Student: The target is the Mor transcription activator domain-containing protein from Bilophila: MSEWVSRPDLEELIGREATEQLCEALGGVPFYVPIKPKPDIELAKIVGFGRACALCEAFGGAYITVPLGNRPEPYKVRIMRLIDEGKAPPQIARELGTTERYVRTILSRYQRKPRQLTFF

The starting nanobody, numbered sequentially along its chain, is: QVQLVESGGGLVQPGGSLRLSCAASGSTSFIIRMGWYRQAPGEQRESVASMLGRSYPSYADSVKGRFTISRDNAKNTVALQMNSLKPEDTAVYYCHAIQSNKYGEDHYWGQGTQVTVSS

Structure prediction before any mutation:
Amino acid sequence: MSEWVSRPDLEELIGREATEQLCEALGGVPFYVPIKPKPDIELAKIVGFGRACALCEAFGGAYITVPLGNRPEPYKVRIMRLIDEGKAPPQIARELGTTERYVRTILSRYQRKPRQLTFF
Amino acid sequence: QVQLVESGGGLVQPGGSLRLSCAASGSTSFIIRMGWYRQAPGEQRESVASMLGRSYPSYADSVKGRFTISRDNAKNTVALQMNSLKPEDTAVYYCHAIQSNKYGEDHYWGQGTQVTVSS
């Protein structure tokens, strides 16, 4: 039987960054935590050997399931990234499966202009 | 034990497309990675694409943008859509899986399927 491990419990055990890496890689997929830590297994490659050792101490010999790591980014974040890449609002709308009007509304709301290059 | 069976190989012209499929059967719980390797005559077997977990893909640089890996966890299958094929993609393509267990990991390989891109 799979044991669900919450995101807060993982963060306490291996920290926030490693938790996100683990959930991104293996979220929703049950996997065994080995009895002994080994540096050459997928778990150690994902979180590093030290944090894999911590997982082995906590769950060694059991299998666990961790939460999904990646949630769809909000349209706002995706639109801002694509405009910063130099893409035009009609292209952004097509890539994201939304309307040009919505894209332009978001850009206006957050004071970004199409084709504007801001140098810092 | 996990058995991997490939399908979809064949002969195509440059610029063509093929779709490889691989099905896992047997004791298929805890398969954490499924993917594809290839080996051309006289060369070492190389990773082509793999899916870690449900949705975390990796690709060799030589195939990025042309090949797309997909995994159906409910059916324990992995597929490789190969577009814009080139003669250098000619190789035997092997399905690969990694299954976790309490002592480590087991690796499984398919029999291979020939892909030939003739100029």

Tutor: All structures and outcomes here are computed, and no assay stands behind them.

Student: What does p.Glu105Thr do in the nanobody's CDR3?

Tutor: Predicted affinity falls. It removes a negative charge, but neither design has a reliable pose, so contacts cannot explain the drop.

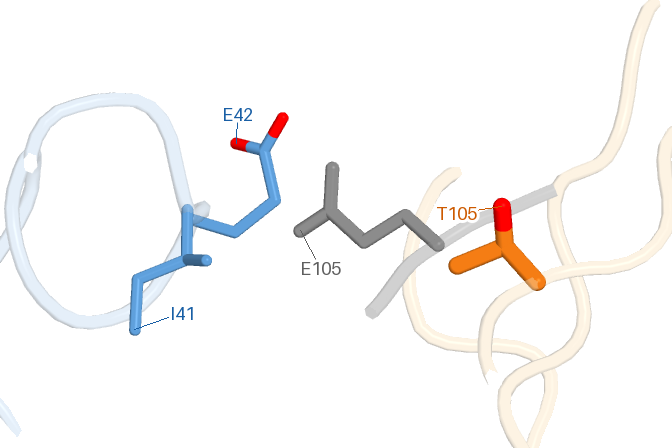
p.Glu105Thr near target Ile41 and Glu42, with the old side chain gray, the new one orange and target residues blue. Here and below, any dashes link polar atoms that lie close in one sampled model; the text counts only contacts that most of the models share.

Student: What about p.Gly53Asp and p.Arg54Leu in CDR2, with p.Gly104Glu in CDR3?

Tutor: This mutant is predicted to bind worse. The loops become more negative, but the pose stays uncertain and no single mutation can be blamed.

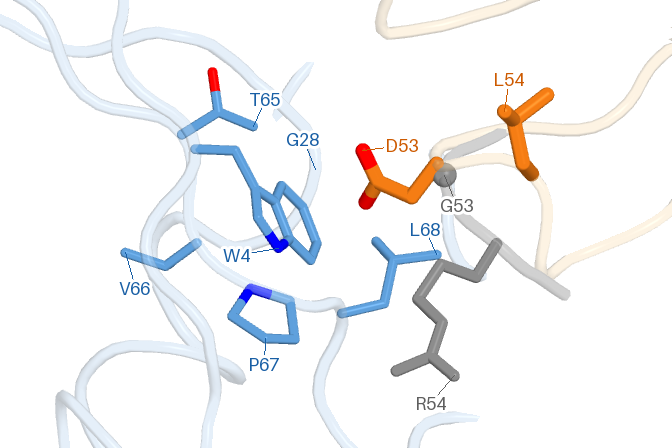
p.Gly53Asp and p.Arg54Leu superposed near target Trp4, Pro67 and Leu68.

Student: And p.Arg54Ile with p.Glu105Phe?

Tutor: The calculation disfavors the pair. Swapping charged side chains for hydrophobic ones in CDR2 and CDR3 yields no dependable interface to interpret.

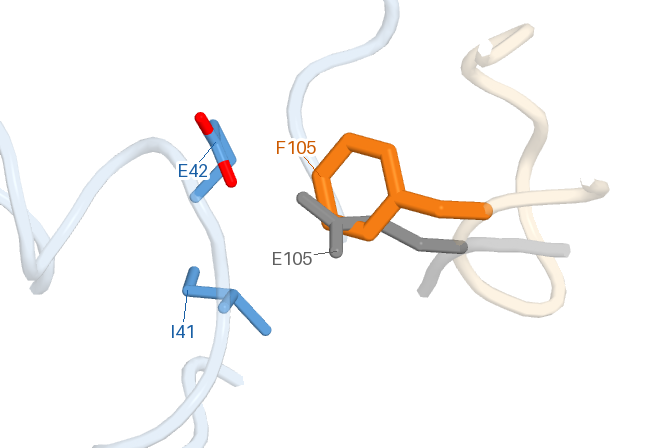
p.Glu105Phe near target Ile41 and Glu42.

Student: How does p.Ile32Met fare in CDR1?

Tutor: It underperforms in silico. Methionine is more flexible than branched isoleucine, though without a settled pose the cause is unclear.

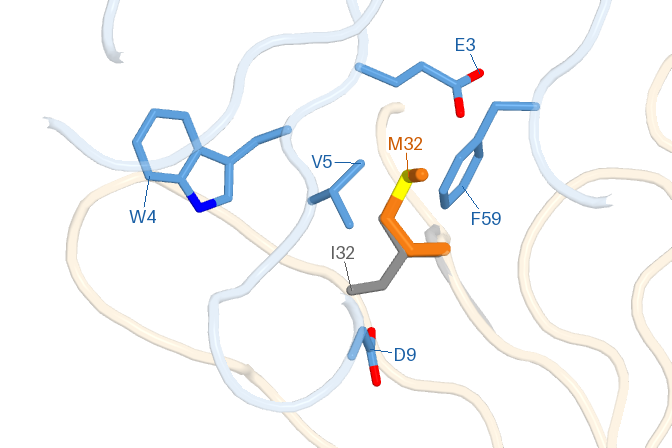
p.Ile32Met superposed near target Trp4, Val5 and Phe59.

Student: What happens with p.Arg33Glu in CDR1 and p.Lys102Ile in CDR3?

Tutor: Together they are expected to reduce affinity. One positive charge is reversed and another removed, and the nanobody's placement remains uncertain.

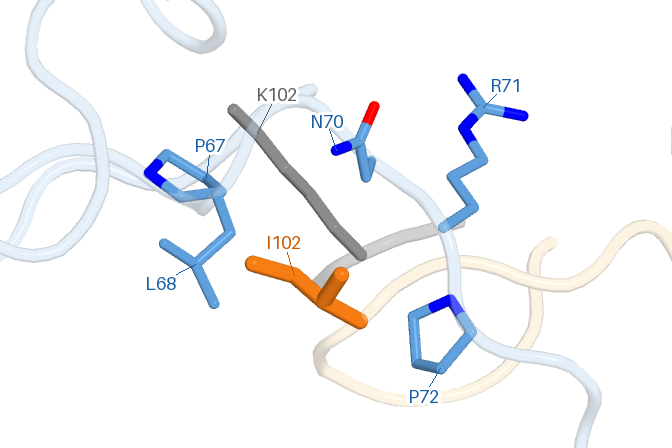
p.Lys102Ile superposed near target Leu68, Asn70 and Arg71.

Student: And p.Ser29Arg in CDR1, with p.Arg54Lys and p.Ser58Thr in CDR2?

Tutor: Predicted affinity falls. The CDR2 swaps are conservative and Arg29 adds a charge, but there are no trustworthy contacts to separate their effects.

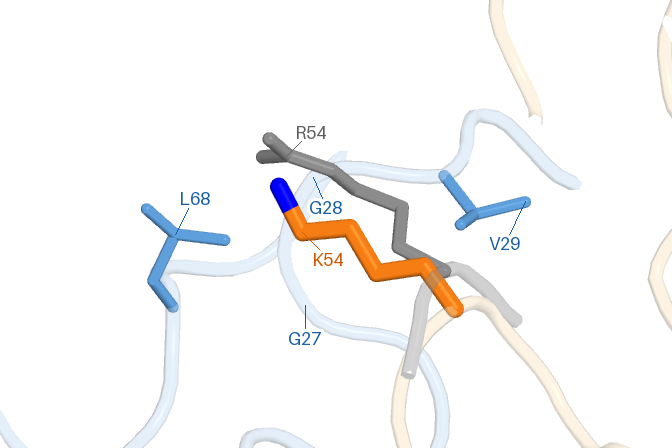
p.Arg54Lys near target Gly27, Val29 and Leu68.

Student: What does p.Gly53Tyr do?

Tutor: It is predicted to bind better and becomes the parent. A credible pose emerges, with the new ring against target Val29. Covering that nonpolar side chain, which glycine can hardly do, may help seat CDR2.

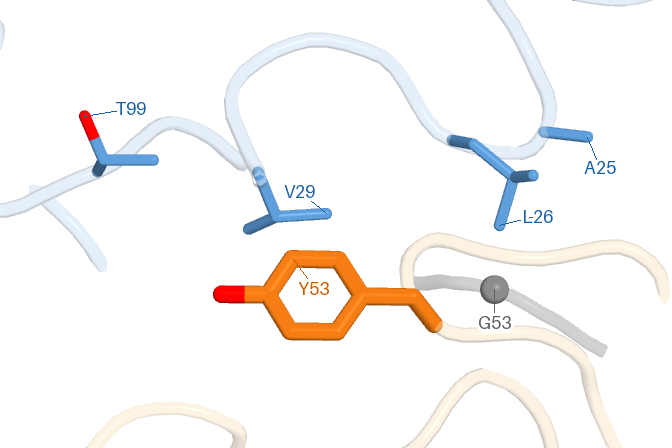
p.Gly53Tyr superposed near target Ala25, Leu26 and Val29.

Student: What about p.Ile98Val in CDR3?

Tutor: Predicted affinity falls sharply, so the parent stays. Its Ile98 rests against target Glu42, whereas the mutant has no reliable pose. Valine is one carbon shorter and perhaps cannot fill that space.

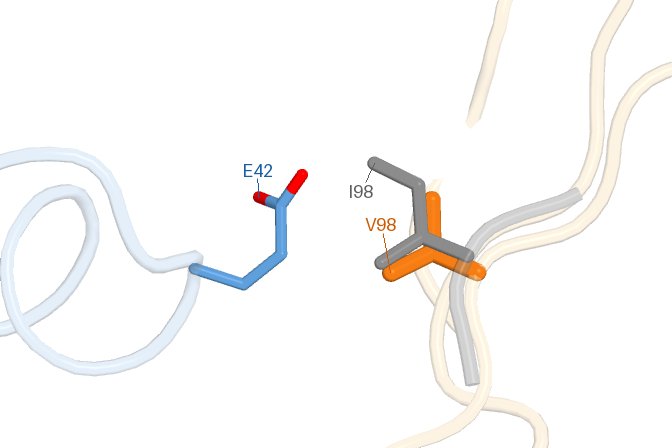
p.Ile98Val near target Glu42.

Student: And p.Phe30Leu in CDR1, with p.Tyr53Met and p.Tyr56Arg in CDR2?

Tutor: The calculation strongly disfavors them, and the pose becomes uncertain. The parent's Phe30 nestles among target Pro30, Phe31, Tyr32 and Tyr63, its Tyr53 meets target Val29, and its Tyr56 only grazes target Glu24. Losing the well-surrounded Phe30 ring is a plausible cause, but all three aromatics go at once.

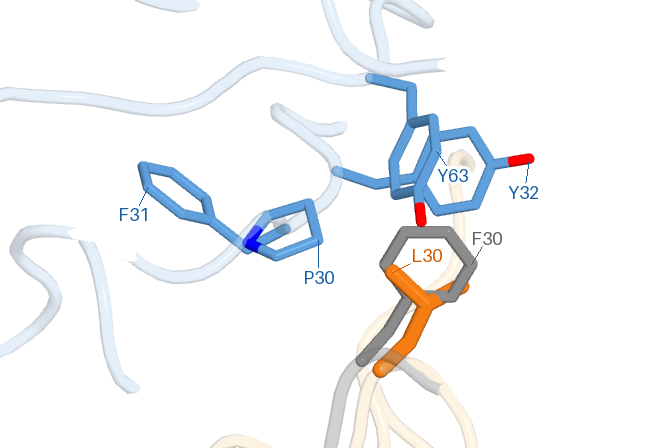
p.Phe30Leu near target Pro30, Phe31, Tyr32 and Tyr63.

Student: How does p.Tyr53Leu fare?

Tutor: It outperforms the parent in silico and replaces it. Leu53 keeps the contact with target Val29, so that contact needs no ring. Nanobody Lys102 also gains packing against target Ile35, suggesting that the smaller side chain lets the loops settle differently.

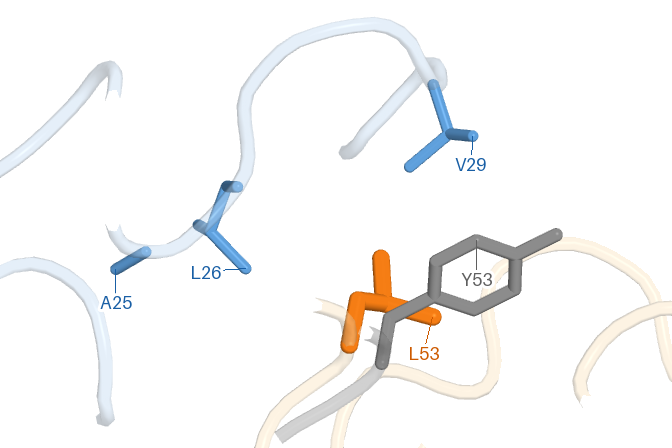
p.Tyr53Leu superposed near target Ala25, Leu26 and Val29.

Student: What does p.Gly104Ser do in CDR3?

Tutor: It is predicted to bind much worse and is dropped. Gly104 only brushes target Pro34 and Lys38, yet serine leaves no dependable pose. The loop may need glycine's backbone freedom, or lack room for a side chain.

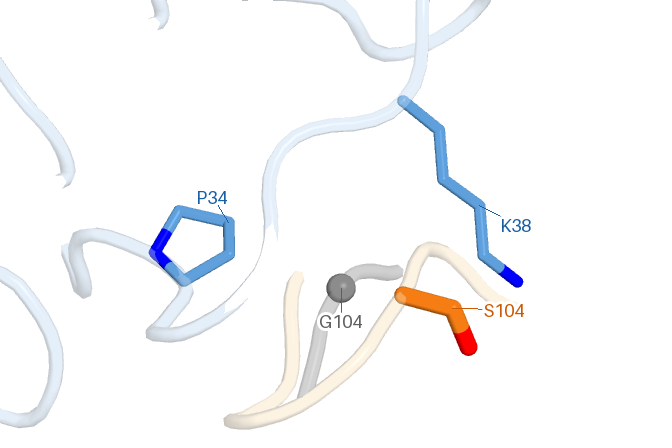
p.Gly104Ser near target Pro34 and Lys38.

Student: And p.Ser29Arg with p.Tyr56Leu?

Tutor: Predicted affinity rises, and both are carried forward. Ser29 has no steady partner, whereas Arg29 lies against target Tyr63, and arginine's flat, charged tip suits aromatic rings. Tyr56 only skims target Val77, and Leu56 makes no lasting contact. Nanobody Arg54 also loses a hydrogen bond to the backbone of target Gly27. Arg29 may supply the gain, but it appeared in an earlier disfavored combination and is not isolated here.

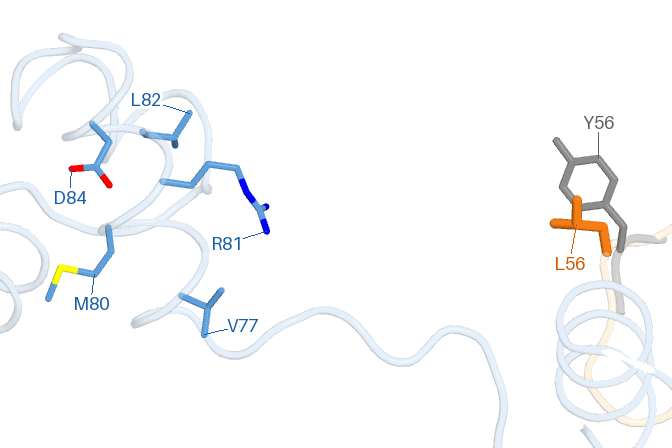
p.Tyr56Leu near target Val77, Met80 and Arg81.

Student: What about p.Leu53Gly, p.Ser55Asp and p.Lys102Arg?

Tutor: This mutant is predicted to bind much better and becomes the parent. Leu53 presses on target Leu26 and Val29, while Gly53 only grazes them and Ala25. Its neighbors shift: nanobody Leu52 leaves target Glu42 and gains Ala25 and Leu26, while nanobody Arg54 loses a backbone hydrogen bond with target Ala25 and gains packing on Val29.

Arg102, like the lysine, lies against target Tyr32, Ile35 and Gly61 and forms a backbone hydrogen bond with Ile35. Asp55 replaces an unengaged serine and sits near target Glu73, where like charges should repel. A better-seated CDR2 may explain the gain, but no mutation earns the credit alone.

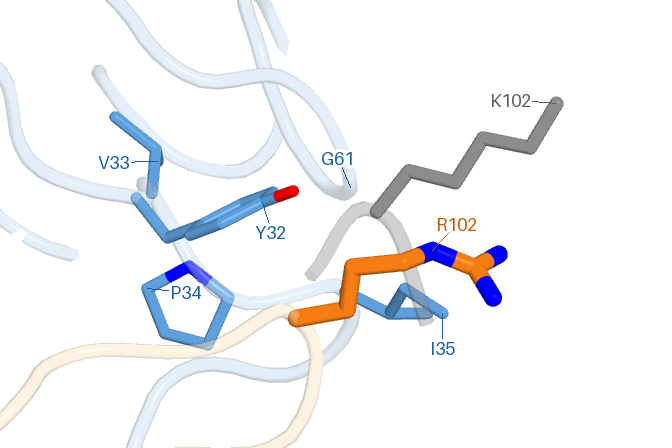
p.Lys102Arg near target Tyr32, Ile35 and Gly61.

Student: How does p.Leu52Met fare in CDR2?

Tutor: It is expected to reduce affinity greatly. The parent's Leu52 fits against target Ala25, Leu26 and Ile46, while the mutant has no settled pose. Both residues are hydrophobic, so this patch probably prefers leucine's branched shape.

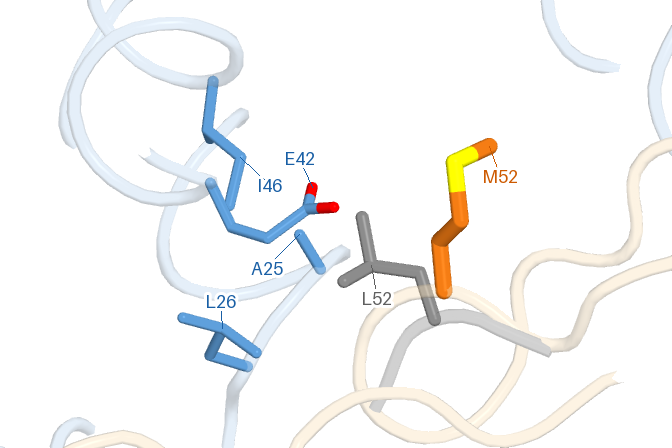
p.Leu52Met superposed near target Ala25, Leu26 and Ile46.

Student: And p.Arg29Ile and p.Met34Trp in CDR1, with p.Asn101Tyr in CDR3?

Tutor: They underperform badly in silico, and the pose becomes unreliable. The arginine that meets target Tyr63 is gone. Large rings replace Met34, which has no steady target contact, and Asn101, which lightly touches target Tyr32 and Pro34. Lost packing or crowding could each be responsible.

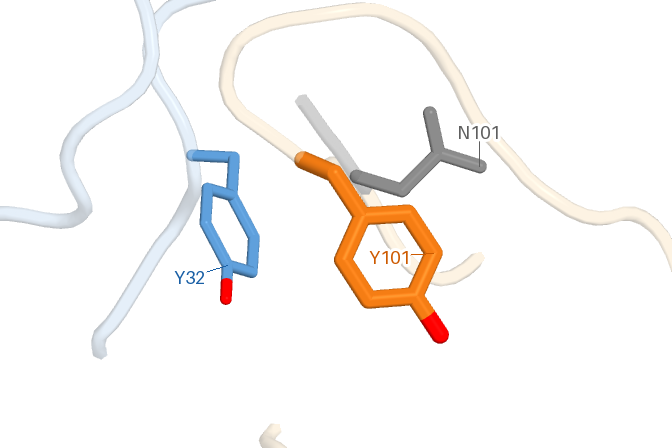
p.Asn101Tyr superposed near target Tyr32.

Student: What happens with p.Arg29Leu and p.Phe30Leu, plus p.Pro57Leu in CDR2?

Tutor: Predicted affinity falls steeply. Leu29 loses arginine's contact with target Tyr63. Leu30 still meets target Pro30, Tyr32 and Tyr63, but misses Phe31. Leu57 gives up proline's faint touch on target Arg109. Packing also disappears between nanobody Arg54 and target Val29, and between nanobody Ser100 and target Tyr32. Leucines may cover the aromatic patch less well, though losing proline's rigidity could also matter.

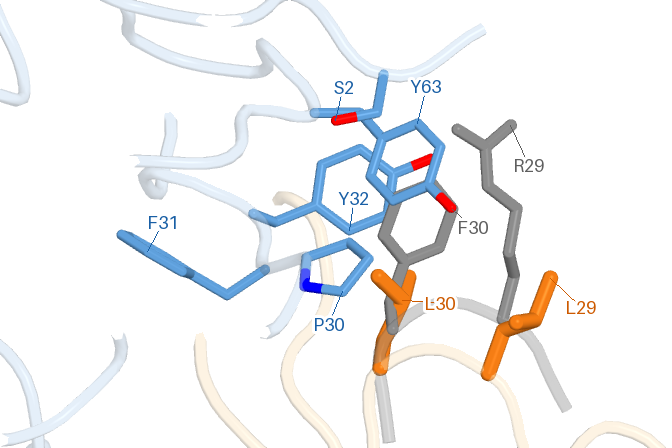
p.Phe30Leu and p.Arg29Leu near target Phe31, Tyr32 and Tyr63.

Student: What does p.Ser58Thr do alone?

Tutor: Predicted affinity is essentially unchanged, and the parent stays. Neither residue steadily contacts the target, so the added methyl group probably matters little.

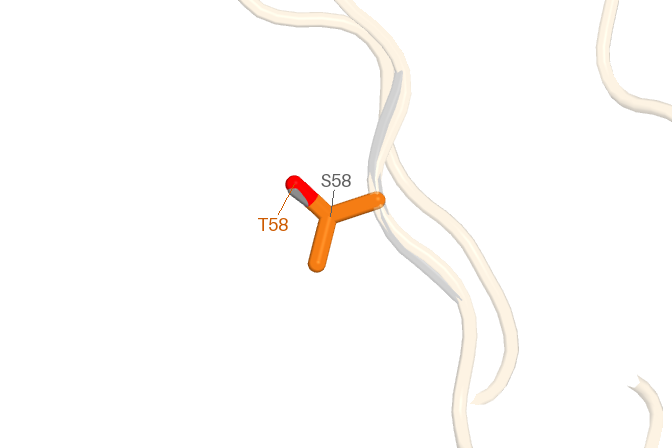
p.Ser58Thr superposed, with no target residue close enough to draw.

Student: And p.Gly53Tyr on this parent?

Tutor: The calculation strongly disfavors it. Tyr53 packs against target Val29, but nanobody Arg54 moves off that residue toward target Glu24 and Ala25. Nanobody Leu52 loses target Leu26, and nanobody Arg102 loses its packing on target Ile35. The ring that helped the unsettled starting design seems to displace neighbors that now fit well.

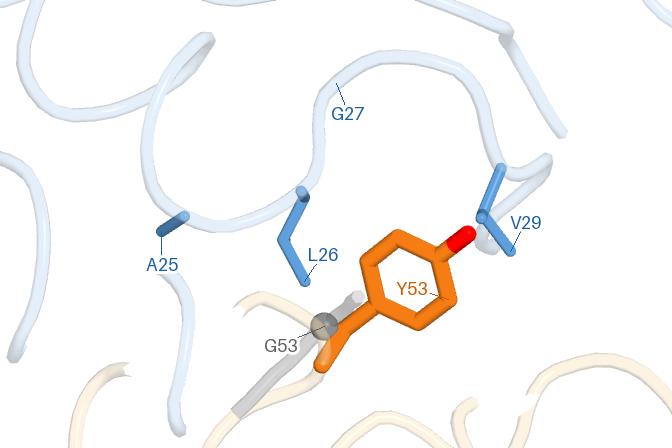
p.Gly53Tyr near target Ala25, Leu26 and Val29.

Student: Which design is best overall?

Tutor: The one carrying p.Ser29Arg, p.Ser55Asp, p.Tyr56Leu and p.Lys102Arg, with position 53 back at glycine. It has a confidently modelled interface and is predicted to bind far better than the start.

Its sequence is: QVQLVESGGGLVQPGGSLRLSCAASGSTRFIIRMGWYRQAPGEQRESVASMLGRDLPSYADSVKGRFTISRDNAKNTVALQMNSLKPEDTAVYYCHAIQSNRYGEDHYWGQGTQVTVSS

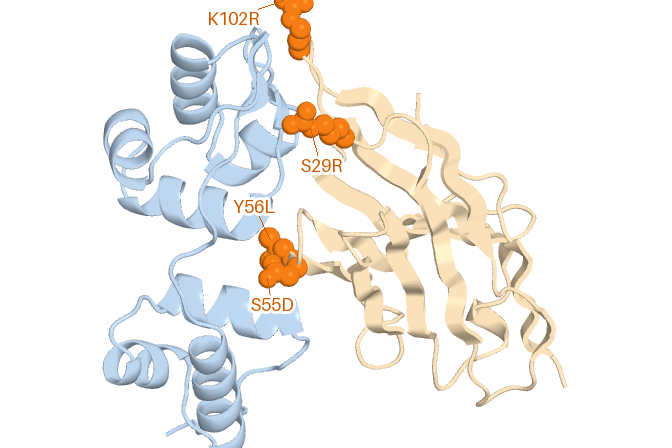
The final complex, with the target pale blue, the nanobody pale orange and side chains that differ from the start as orange spheres.

Student: What does this target want from a binder?

Tutor: The predictions favor covering the target's Pro30, Phe31, Tyr32 and Tyr63 with an aromatic ring at nanobody position 30, supported by arginine at 29, though neither is tested alone. They favor branched leucine at 52 against target Ala25, Leu26 and Ile46. Glycine at 53 appears to leave room for nanobody Arg54 to reach target Val29 and Leu68, while nanobody Leu56 meets target Ala25 and Arg109.

Target Glu42 is modelled with a salt bridge to nanobody Arg33 and packing from nanobody Ile32, Ile98 and Glu105, the last also hydrogen-bonding to its backbone. Along the rest of CDR3, Ser100 and Arg102 hydrogen-bond to the backbone of target Tyr32 and Ile35, respectively, and Tyr103's backbone bonds to target Lys38. A long basic side chain at 102 suits the packing there.

The predictions argue against valine at 98, methionine at 52, serine in place of Gly104, and tyrosine at 53 once its neighbors are seated. Position 58 tolerates threonine, and nanobody Asp55, so close to target Glu73, has no demonstrated benefit of its own.